# Fitting a nanobody to a HalOD1 domain

The site on this HalOD1 output domain-containing protein from Haloprofundus poses a problem of fit. Its strands offer backbone groups that need hydrogen bonds, while valine, alanine and glycine form a nonpolar surface bordered by charges. A binder has to satisfy the polar groups and cover the rest.

Target sequence: MGCSQREFRRSQERALVVDVVEAVESVSGFEQSELPPLYETVDMEAVENAVRSGSGVVVGFEYSGHTVTVVDNSRLIVEPLERSE

Starting nanobody: QVQLQESGGGLVQAGGSLTLSCAVSGLTFSTYAFGWFRQAPGKEREFVAAIFVKNGRTYYTDSVKGRFTISRDNAKNTVFLQMNSLKPEDTAVYYCAAQRPSSHVFLLHWPTFDYWGQGTQVTVSS

Co-folded model of the target and the binder:
Amino acid sequence: MGCSQREFRRSQERALVVDVVEAVESVSGFEQSELPPLYETVDMEAVENAVRSGSGVVVGFEYSGHTVTVVDNSRLIVEPLERSE
Amino acid sequence: QVQLQESGGGLVQAGGSLTLSCAVSGLTFSTYAFGWFRQAPGKEREFVAAIFVKNGRTYYTDSVKGRFTISRDNAKNTVFLQMNSLKPEDTAVYYCAAQRPSSHVFLLHWPTFDYWGQGTQVTVSS
Repeated sequence: MGCSQREFRRSQERALVVDVVEAVESVSGFEQSELPPLYETVDMEAVENAVRSGSGVVVGFEYSGHTVTVVDNSRLIVEPLERSE
Repeated sequence: QVQLQESGGGLVQAGGSLTLSCAVSGLTFSTYAFGWFRQAPGKEREFVAAIFVKNGRTYYTDSVKGRFTISRDNAKNTVFLQMNSLKPEDTAVYYCAAQRPSSHVFLLHWPTFDYWGQGTQVTVSS
């Protein structure tokens, strides 16, 4: 089933941190205050630098039980992190 | 010696299809992520598609999403790029590349790939 992921457009006028947290809130159903602090699990400055390093760049990382992928600095893909048996 | 060898390039009319192959040797295929990159004359090498062999996840740049499909054959240590609905803008040299991904973070950008093929030309005429 290919229904577990969600895609979000990135505003680019806001910090990537904001877009990531909002996307994960949307997928998980948790309020922002219920999510772990993003900066404690991911070096977002390094992620933002990587995203801006060229066109067509894709950066992925784990946050709050999800894989978050930034594609072309224009889309976020949020997928539940699943473990095989 | 790690070797990546592309094949399947050629001349095709707009709207046509091509399948590129990348034969891989000298590494443990299952632990790598493989990508296709392309470089048009006068432009920088850009990401097209990638596949993570371990979990089968795929990623595509926006301009090819829905038209190109990356896949692999673990038994043959081969990565494929099926290119459909080709446009003149897809004209480029296509490169296969490999990286060993981190367990928690990855970056699909050409400087982070360790091994590269020699490239295969794809030309799409209008």

Numbering is sequential along each chain, with no antibody scheme applied. All structures and binding effects here are computed and would need experimental confirmation.

Initially, the binder's CDR3 loop pairs with the target strand running from Val58 to Glu62, while CDR2 and the framework add salt bridges. Each step makes one substitution in the parent, the best design so far.

## 1. Phenylalanine 106 to glutamine

This substitution probably impairs binding, according to the prediction. In CDR3, Phe106 lies against target Gly60 and shares a backbone hydrogen bond with it. With glutamine, no reliable complex emerges. Glycine leaves room for a flat ring, which a flexible amide may replace poorly.

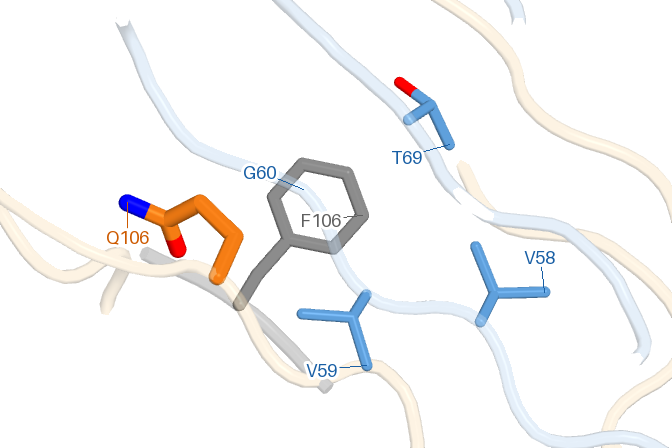
Phenylalanine 106 to glutamine near target Val58, Val59 and Gly60, with the old side chain gray, the new one orange and target residues blue. Dashes in these pictures mark polar contacts in a single prediction; the text goes by what most predictions agree on, which may be fewer bonds.

## 2. Leucine 108 to glutamine

Evaluated computationally, glutamine here hurts binding. The binder's Leu108 meets target Val58 through both a backbone hydrogen bond and side-chain contact. The variant's placement is uncertain, but a polar amide is plausibly a poor partner for valine.

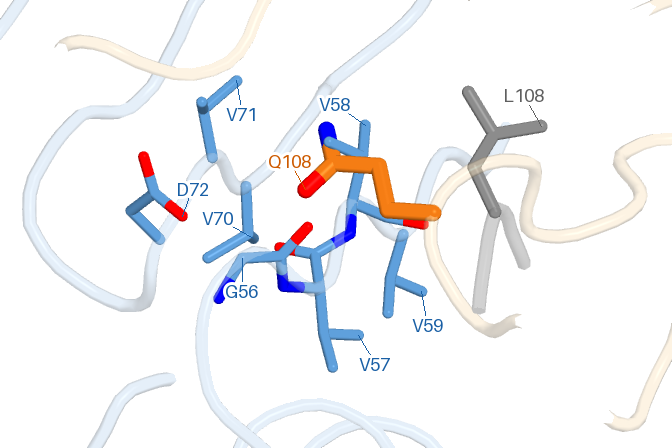
Leucine 108 to glutamine, overlaid on the parent's pose near target Val57, Val58 and Val59.

## 3. Arginine 57 to glycine

With glycine introduced, predicted affinity falls. Arg57 in CDR2 forms a salt bridge with target Glu79, and the variant cannot be positioned with confidence. Both the lost charge and a looser loop could contribute.

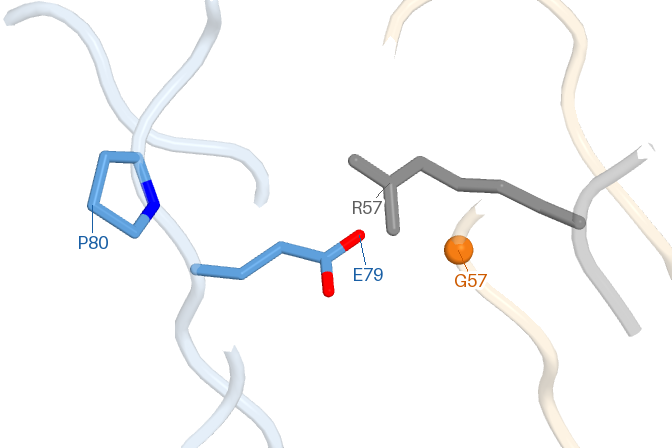
Arginine 57 to glycine near target Glu79 and Pro80.

## 4. Phenylalanine 106 to alanine

With alanine installed, the nanobody is expected to be an inferior binder. Its pose is unresolved. A methyl group cannot cover target Gly60 as the ring does, which suggests that being nonpolar is not enough.

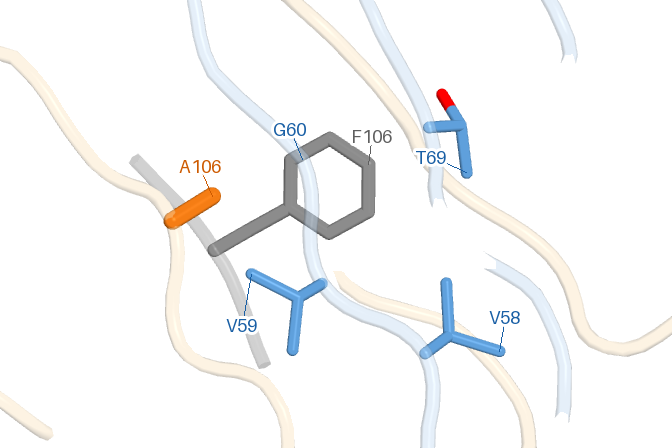
Phenylalanine 106 to alanine near target Val59, Gly60 and Thr69.

## 5. Phenylalanine 106 to tyrosine

I'd call tyrosine a predicted loser for binding. It keeps the ring that covers target Gly60 and adds only a hydroxyl, yet yields no dependable complex. That hydroxyl may lack room or a partner.

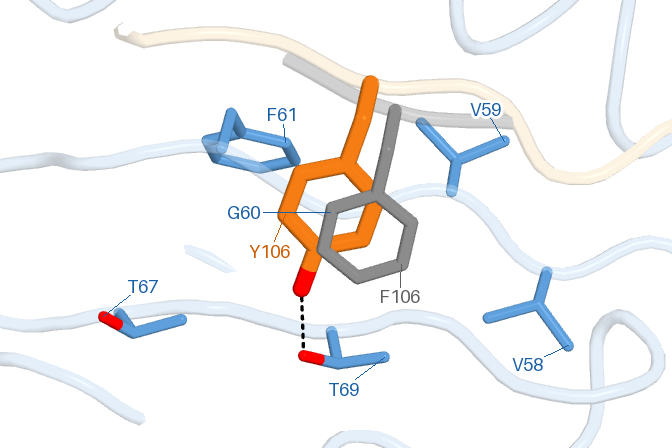
Phenylalanine 106 to tyrosine near target Gly60, Thr67 and Thr69.

## 6. Leucine 108 to phenylalanine

Phenylalanine at 108: a probable improvement in modelled binding. It keeps the backbone bond and side-chain contact with target Val58, and the binder's framework Phe47 now reaches target Gly56. The broader ring may cover the valine more fully. This variant becomes the parent.

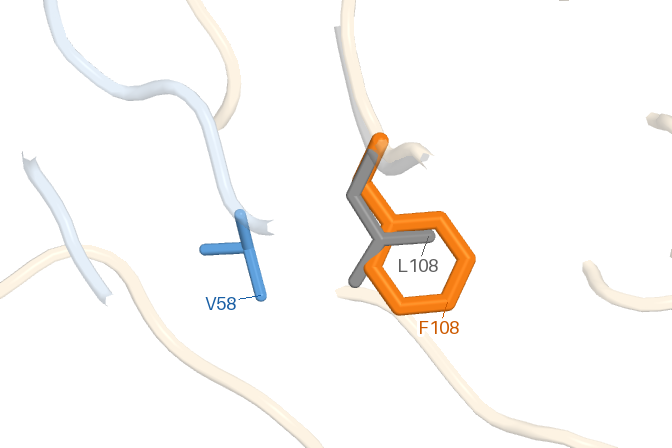
Leucine 108 to phenylalanine beside target Val58.

## 7. Valine 105 to phenylalanine

This substitution is predicted to improve binding. In CDR3, Val105 touches target Phe61, whereas the ring reaches target Val47, on a helix, and Val59. The binder's Phe106 and Leu107 lose contact with target Val59, and its Phe47 leaves target Gly56. Bridging helix and strand apparently outweighs those losses, and Phe105 joins Phe108 in the parent.

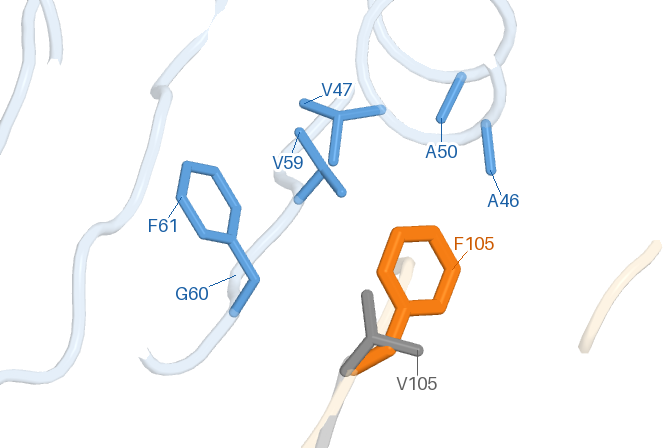
Valine 105 to phenylalanine near target Val47, Val59 and Phe61.

## 8. Phenylalanine 106 to aspartate

When evaluated, aspartate greatly hurts predicted binding. The parent's ring rests against target Gly60 and Thr67, while the variant has no trustworthy pose. Burying a carboxylate there would probably cost it water without supplying a countercharge.

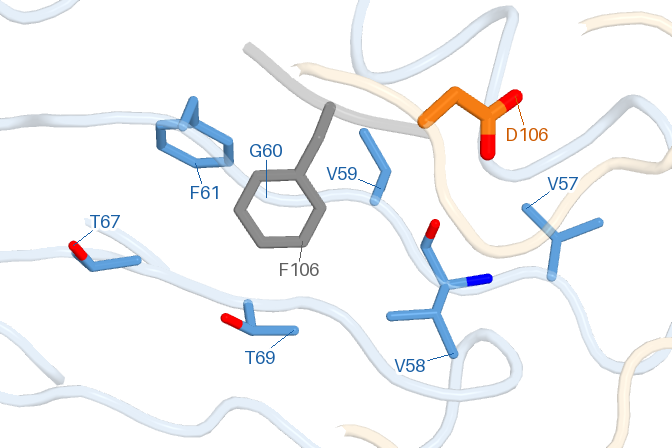
Phenylalanine 106 to aspartate, overlaid on the parent's pose near target Gly60, Thr67 and Thr69.

## 9. Tyrosine 59 to valine

With valine introduced, computed affinity holds about steady. This CDR2 residue keeps target Val58 but loses Thr69. Possibly in compensation, the binder's Arg57 hydrogen-bonds to target Thr69, and its Tyr60 and Asp62 gain contacts with target Arg75. The parent keeps tyrosine.

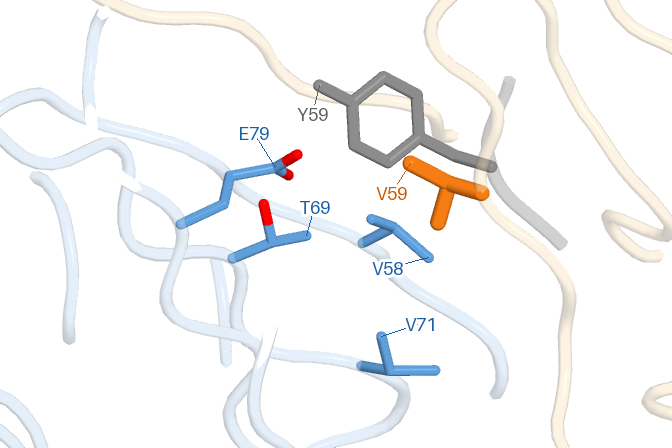
Tyrosine 59 to valine near target Val58, Thr69 and Val71.

## 10. Phenylalanine 108 to alanine

With alanine installed, the model expects a far inferior binder. The parent's pairing with target Val58 gives way to an uncertain arrangement. Alanine can still make backbone bonds, so missing nonpolar bulk is the likelier cause.

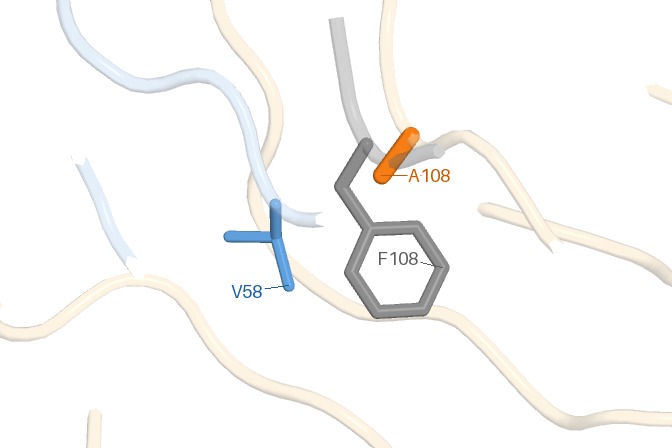
Phenylalanine 108 to alanine beside target Val58.

## 11. Histidine 109 to valine

I'd call valine a heavy loser in predicted binding. In CDR3, the parent's His109 hydrogen-bonds to the backbone of target Ser53 and touches both Ser53 and Val57. Valine keeps only Val57, although the binder's Leu107 regains target Val59. The Ser53 interactions appear to matter.

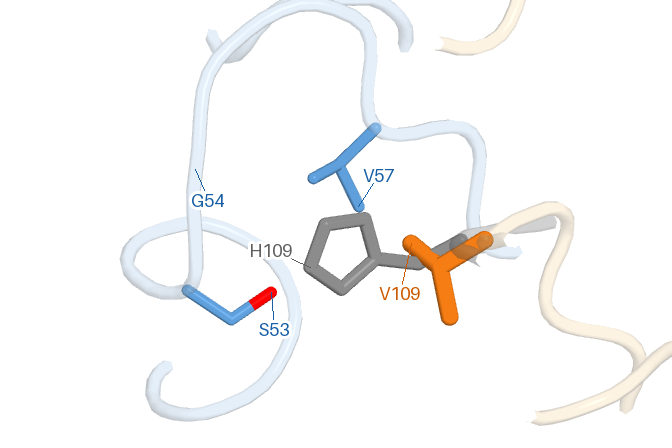
Histidine 109 to valine near target Ser53, Gly54 and Val57.

## 12. Histidine 109 to serine

Serine at 109: a probable impairment in computed binding. It merely grazes target Val57 and seems too short to reach Ser53, while the binder's Leu107 again recovers target Val59. The contacts do not explain why serine suffers less than valine.

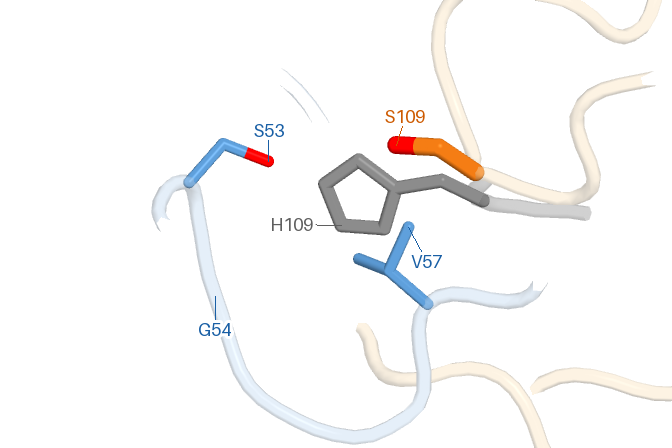
Histidine 109 to serine near target Ser53, Gly54 and Val57.

## 13. Phenylalanine 105 to asparagine

This substitution probably weakens binding in the model. Asparagine trades target Val47 and Val59 for Phe61. The binder gains contacts elsewhere, including a hydrogen bond from its Glu46 to target Ser55, but these seemingly cannot replace a ring between the valines.

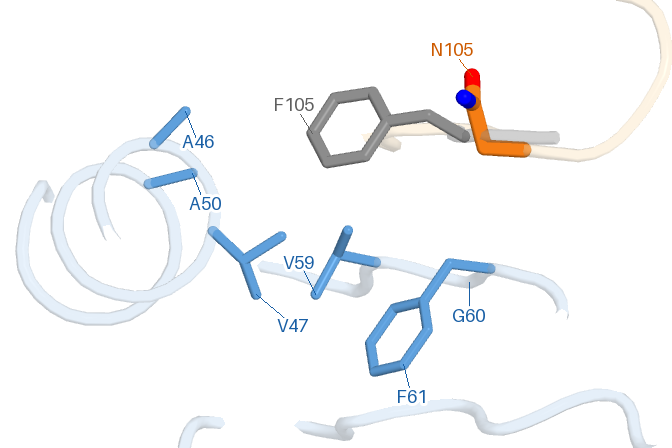
Phenylalanine 105 to asparagine near target Val47, Val59 and Phe61.

## 14. Phenylalanine 105 to tyrosine

On evaluation, tyrosine hurts predicted binding. It too leaves target Val47 and Val59 for Phe61. Despite gains by the binder's Phe47 and Phe106, three polar links break: binder Asp62 to target Ser74, binder Lys65 to target Glu7, and binder His104 to the backbone of target Glu62. Accommodating the hydroxyl may shift the whole binder.

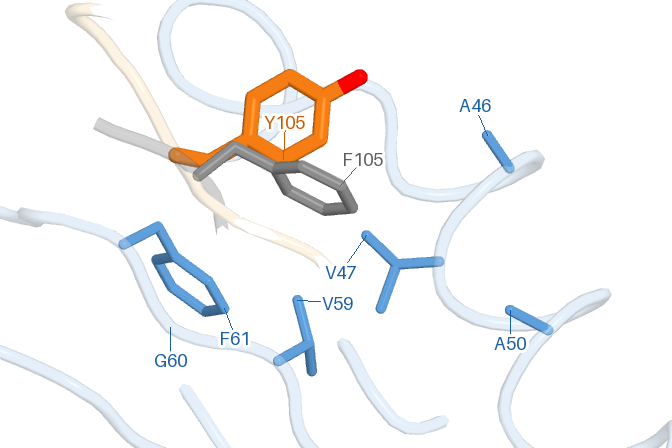
Phenylalanine 105 to tyrosine near target Val47, Val59 and Phe61.

## 15. Leucine 107 to isoleucine

With isoleucine introduced, predicted affinity rises. This CDR3 residue keeps target Ala50 and adds Val59, which the binder's Phe105 gives up. In the framework, Glu46 hydrogen-bonds to target Ser55, while Phe47 and Thr61 engage target Gly56. Isoleucine's branching favors strand geometry and may seat the loop better. It is carried into the parent.

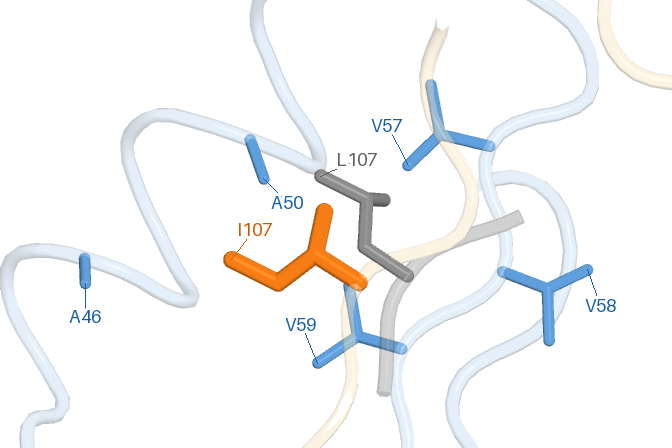
Leucine 107 to isoleucine near target Ala50, Val57 and Val59.

## 16. Histidine 104 to lysine

With lysine installed, the nanobody is expected to be a roughly equivalent binder. Both CDR3 residues touch target Glu62 and pair with its backbone, and the added charge makes no salt bridge. The binder's Thr61 switches its hydrogen bond from target Gly56 to Asp72, which the binder's Asp62 also engages. Histidine stays.

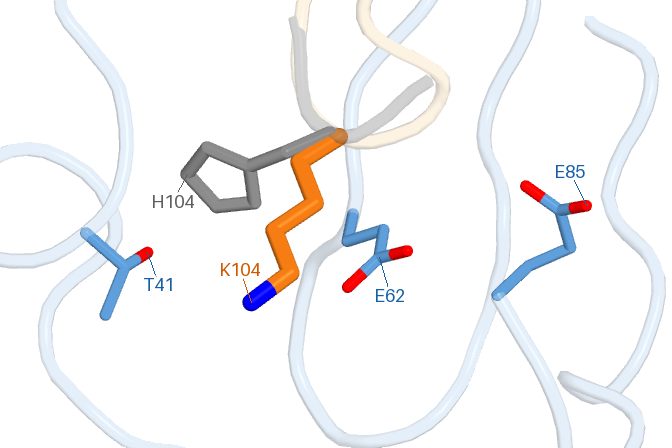
Histidine 104 to lysine near target Thr41, Glu62 and Glu85.

## 17. Phenylalanine 106 to valine

I'd call valine a large predicted loss for binding. The parent's ring covers target Val59 and Gly60, and without it no convincing complex forms. Although valine suits strands, it probably lacks the reach and flat face needed here.

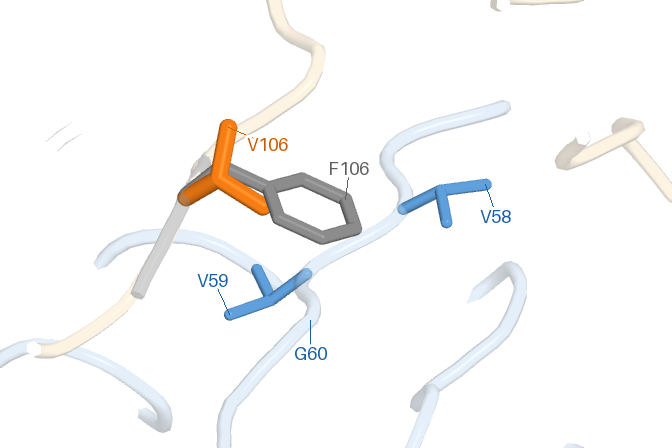
Phenylalanine 106 to valine near target Val58, Val59 and Gly60.

## 18. Phenylalanine 106 to tyrosine

Tyrosine in the current parent: a probable impairment in modelled binding. Unlike in step 5, a pose emerges, keeping the backbone bond and contact with target Gly60. However, the ring loses target Val59, and the binder's Tyr59 loses target Thr69. The hydroxyl may disturb the local fit.

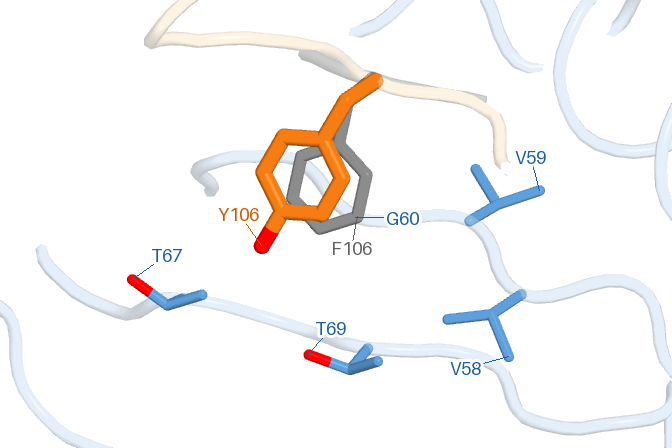
Phenylalanine 106 to tyrosine near target Val59, Gly60 and Thr69.

## What this target wants

The best design is the parent from step 15, carrying Phe105, Ile107 and Phe108. It is predicted to bind far better than the starting nanobody, with moderate confidence in the modelled interface.

Final sequence: QVQLQESGGGLVQAGGSLTLSCAVSGLTFSTYAFGWFRQAPGKEREFVAAIFVKNGRTYYTDSVKGRFTISRDNAKNTVFLQMNSLKPEDTAVYYCAAQRPSSHFFIFHWPTFDYWGQGTQVTVSS

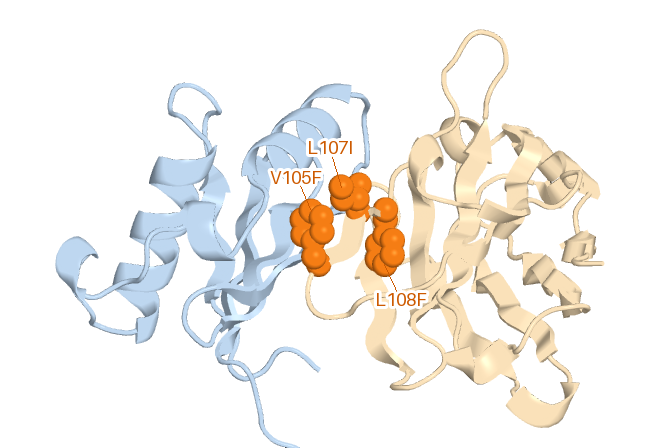
The final complex, with the target pale blue, the binder pale orange and side chains that differ from the start as orange spheres.

The predictions favor a CDR3 whose backbone pairs with target Val58, Gly60 and Glu62 and whose side chains cover the surrounding nonpolar surface. They prefer phenylalanine at binder position 105 against target Val47 and Phe61, at 106 over target Val59 and Gly60, and at 108 against target Val58. Isoleucine at 107 fits target Ala50 and Val59.

At the edges, they favor keeping the binder's His109 for target Ser53 and its Arg57 for target Glu79. Binder positions 59 and 104 look more tolerant, though each has only one alternative tested. The choices to avoid, on these predictions, are small or polar residues at 105, 106 and 108, tyrosine at 105 or 106, and short side chains at 57 or 109.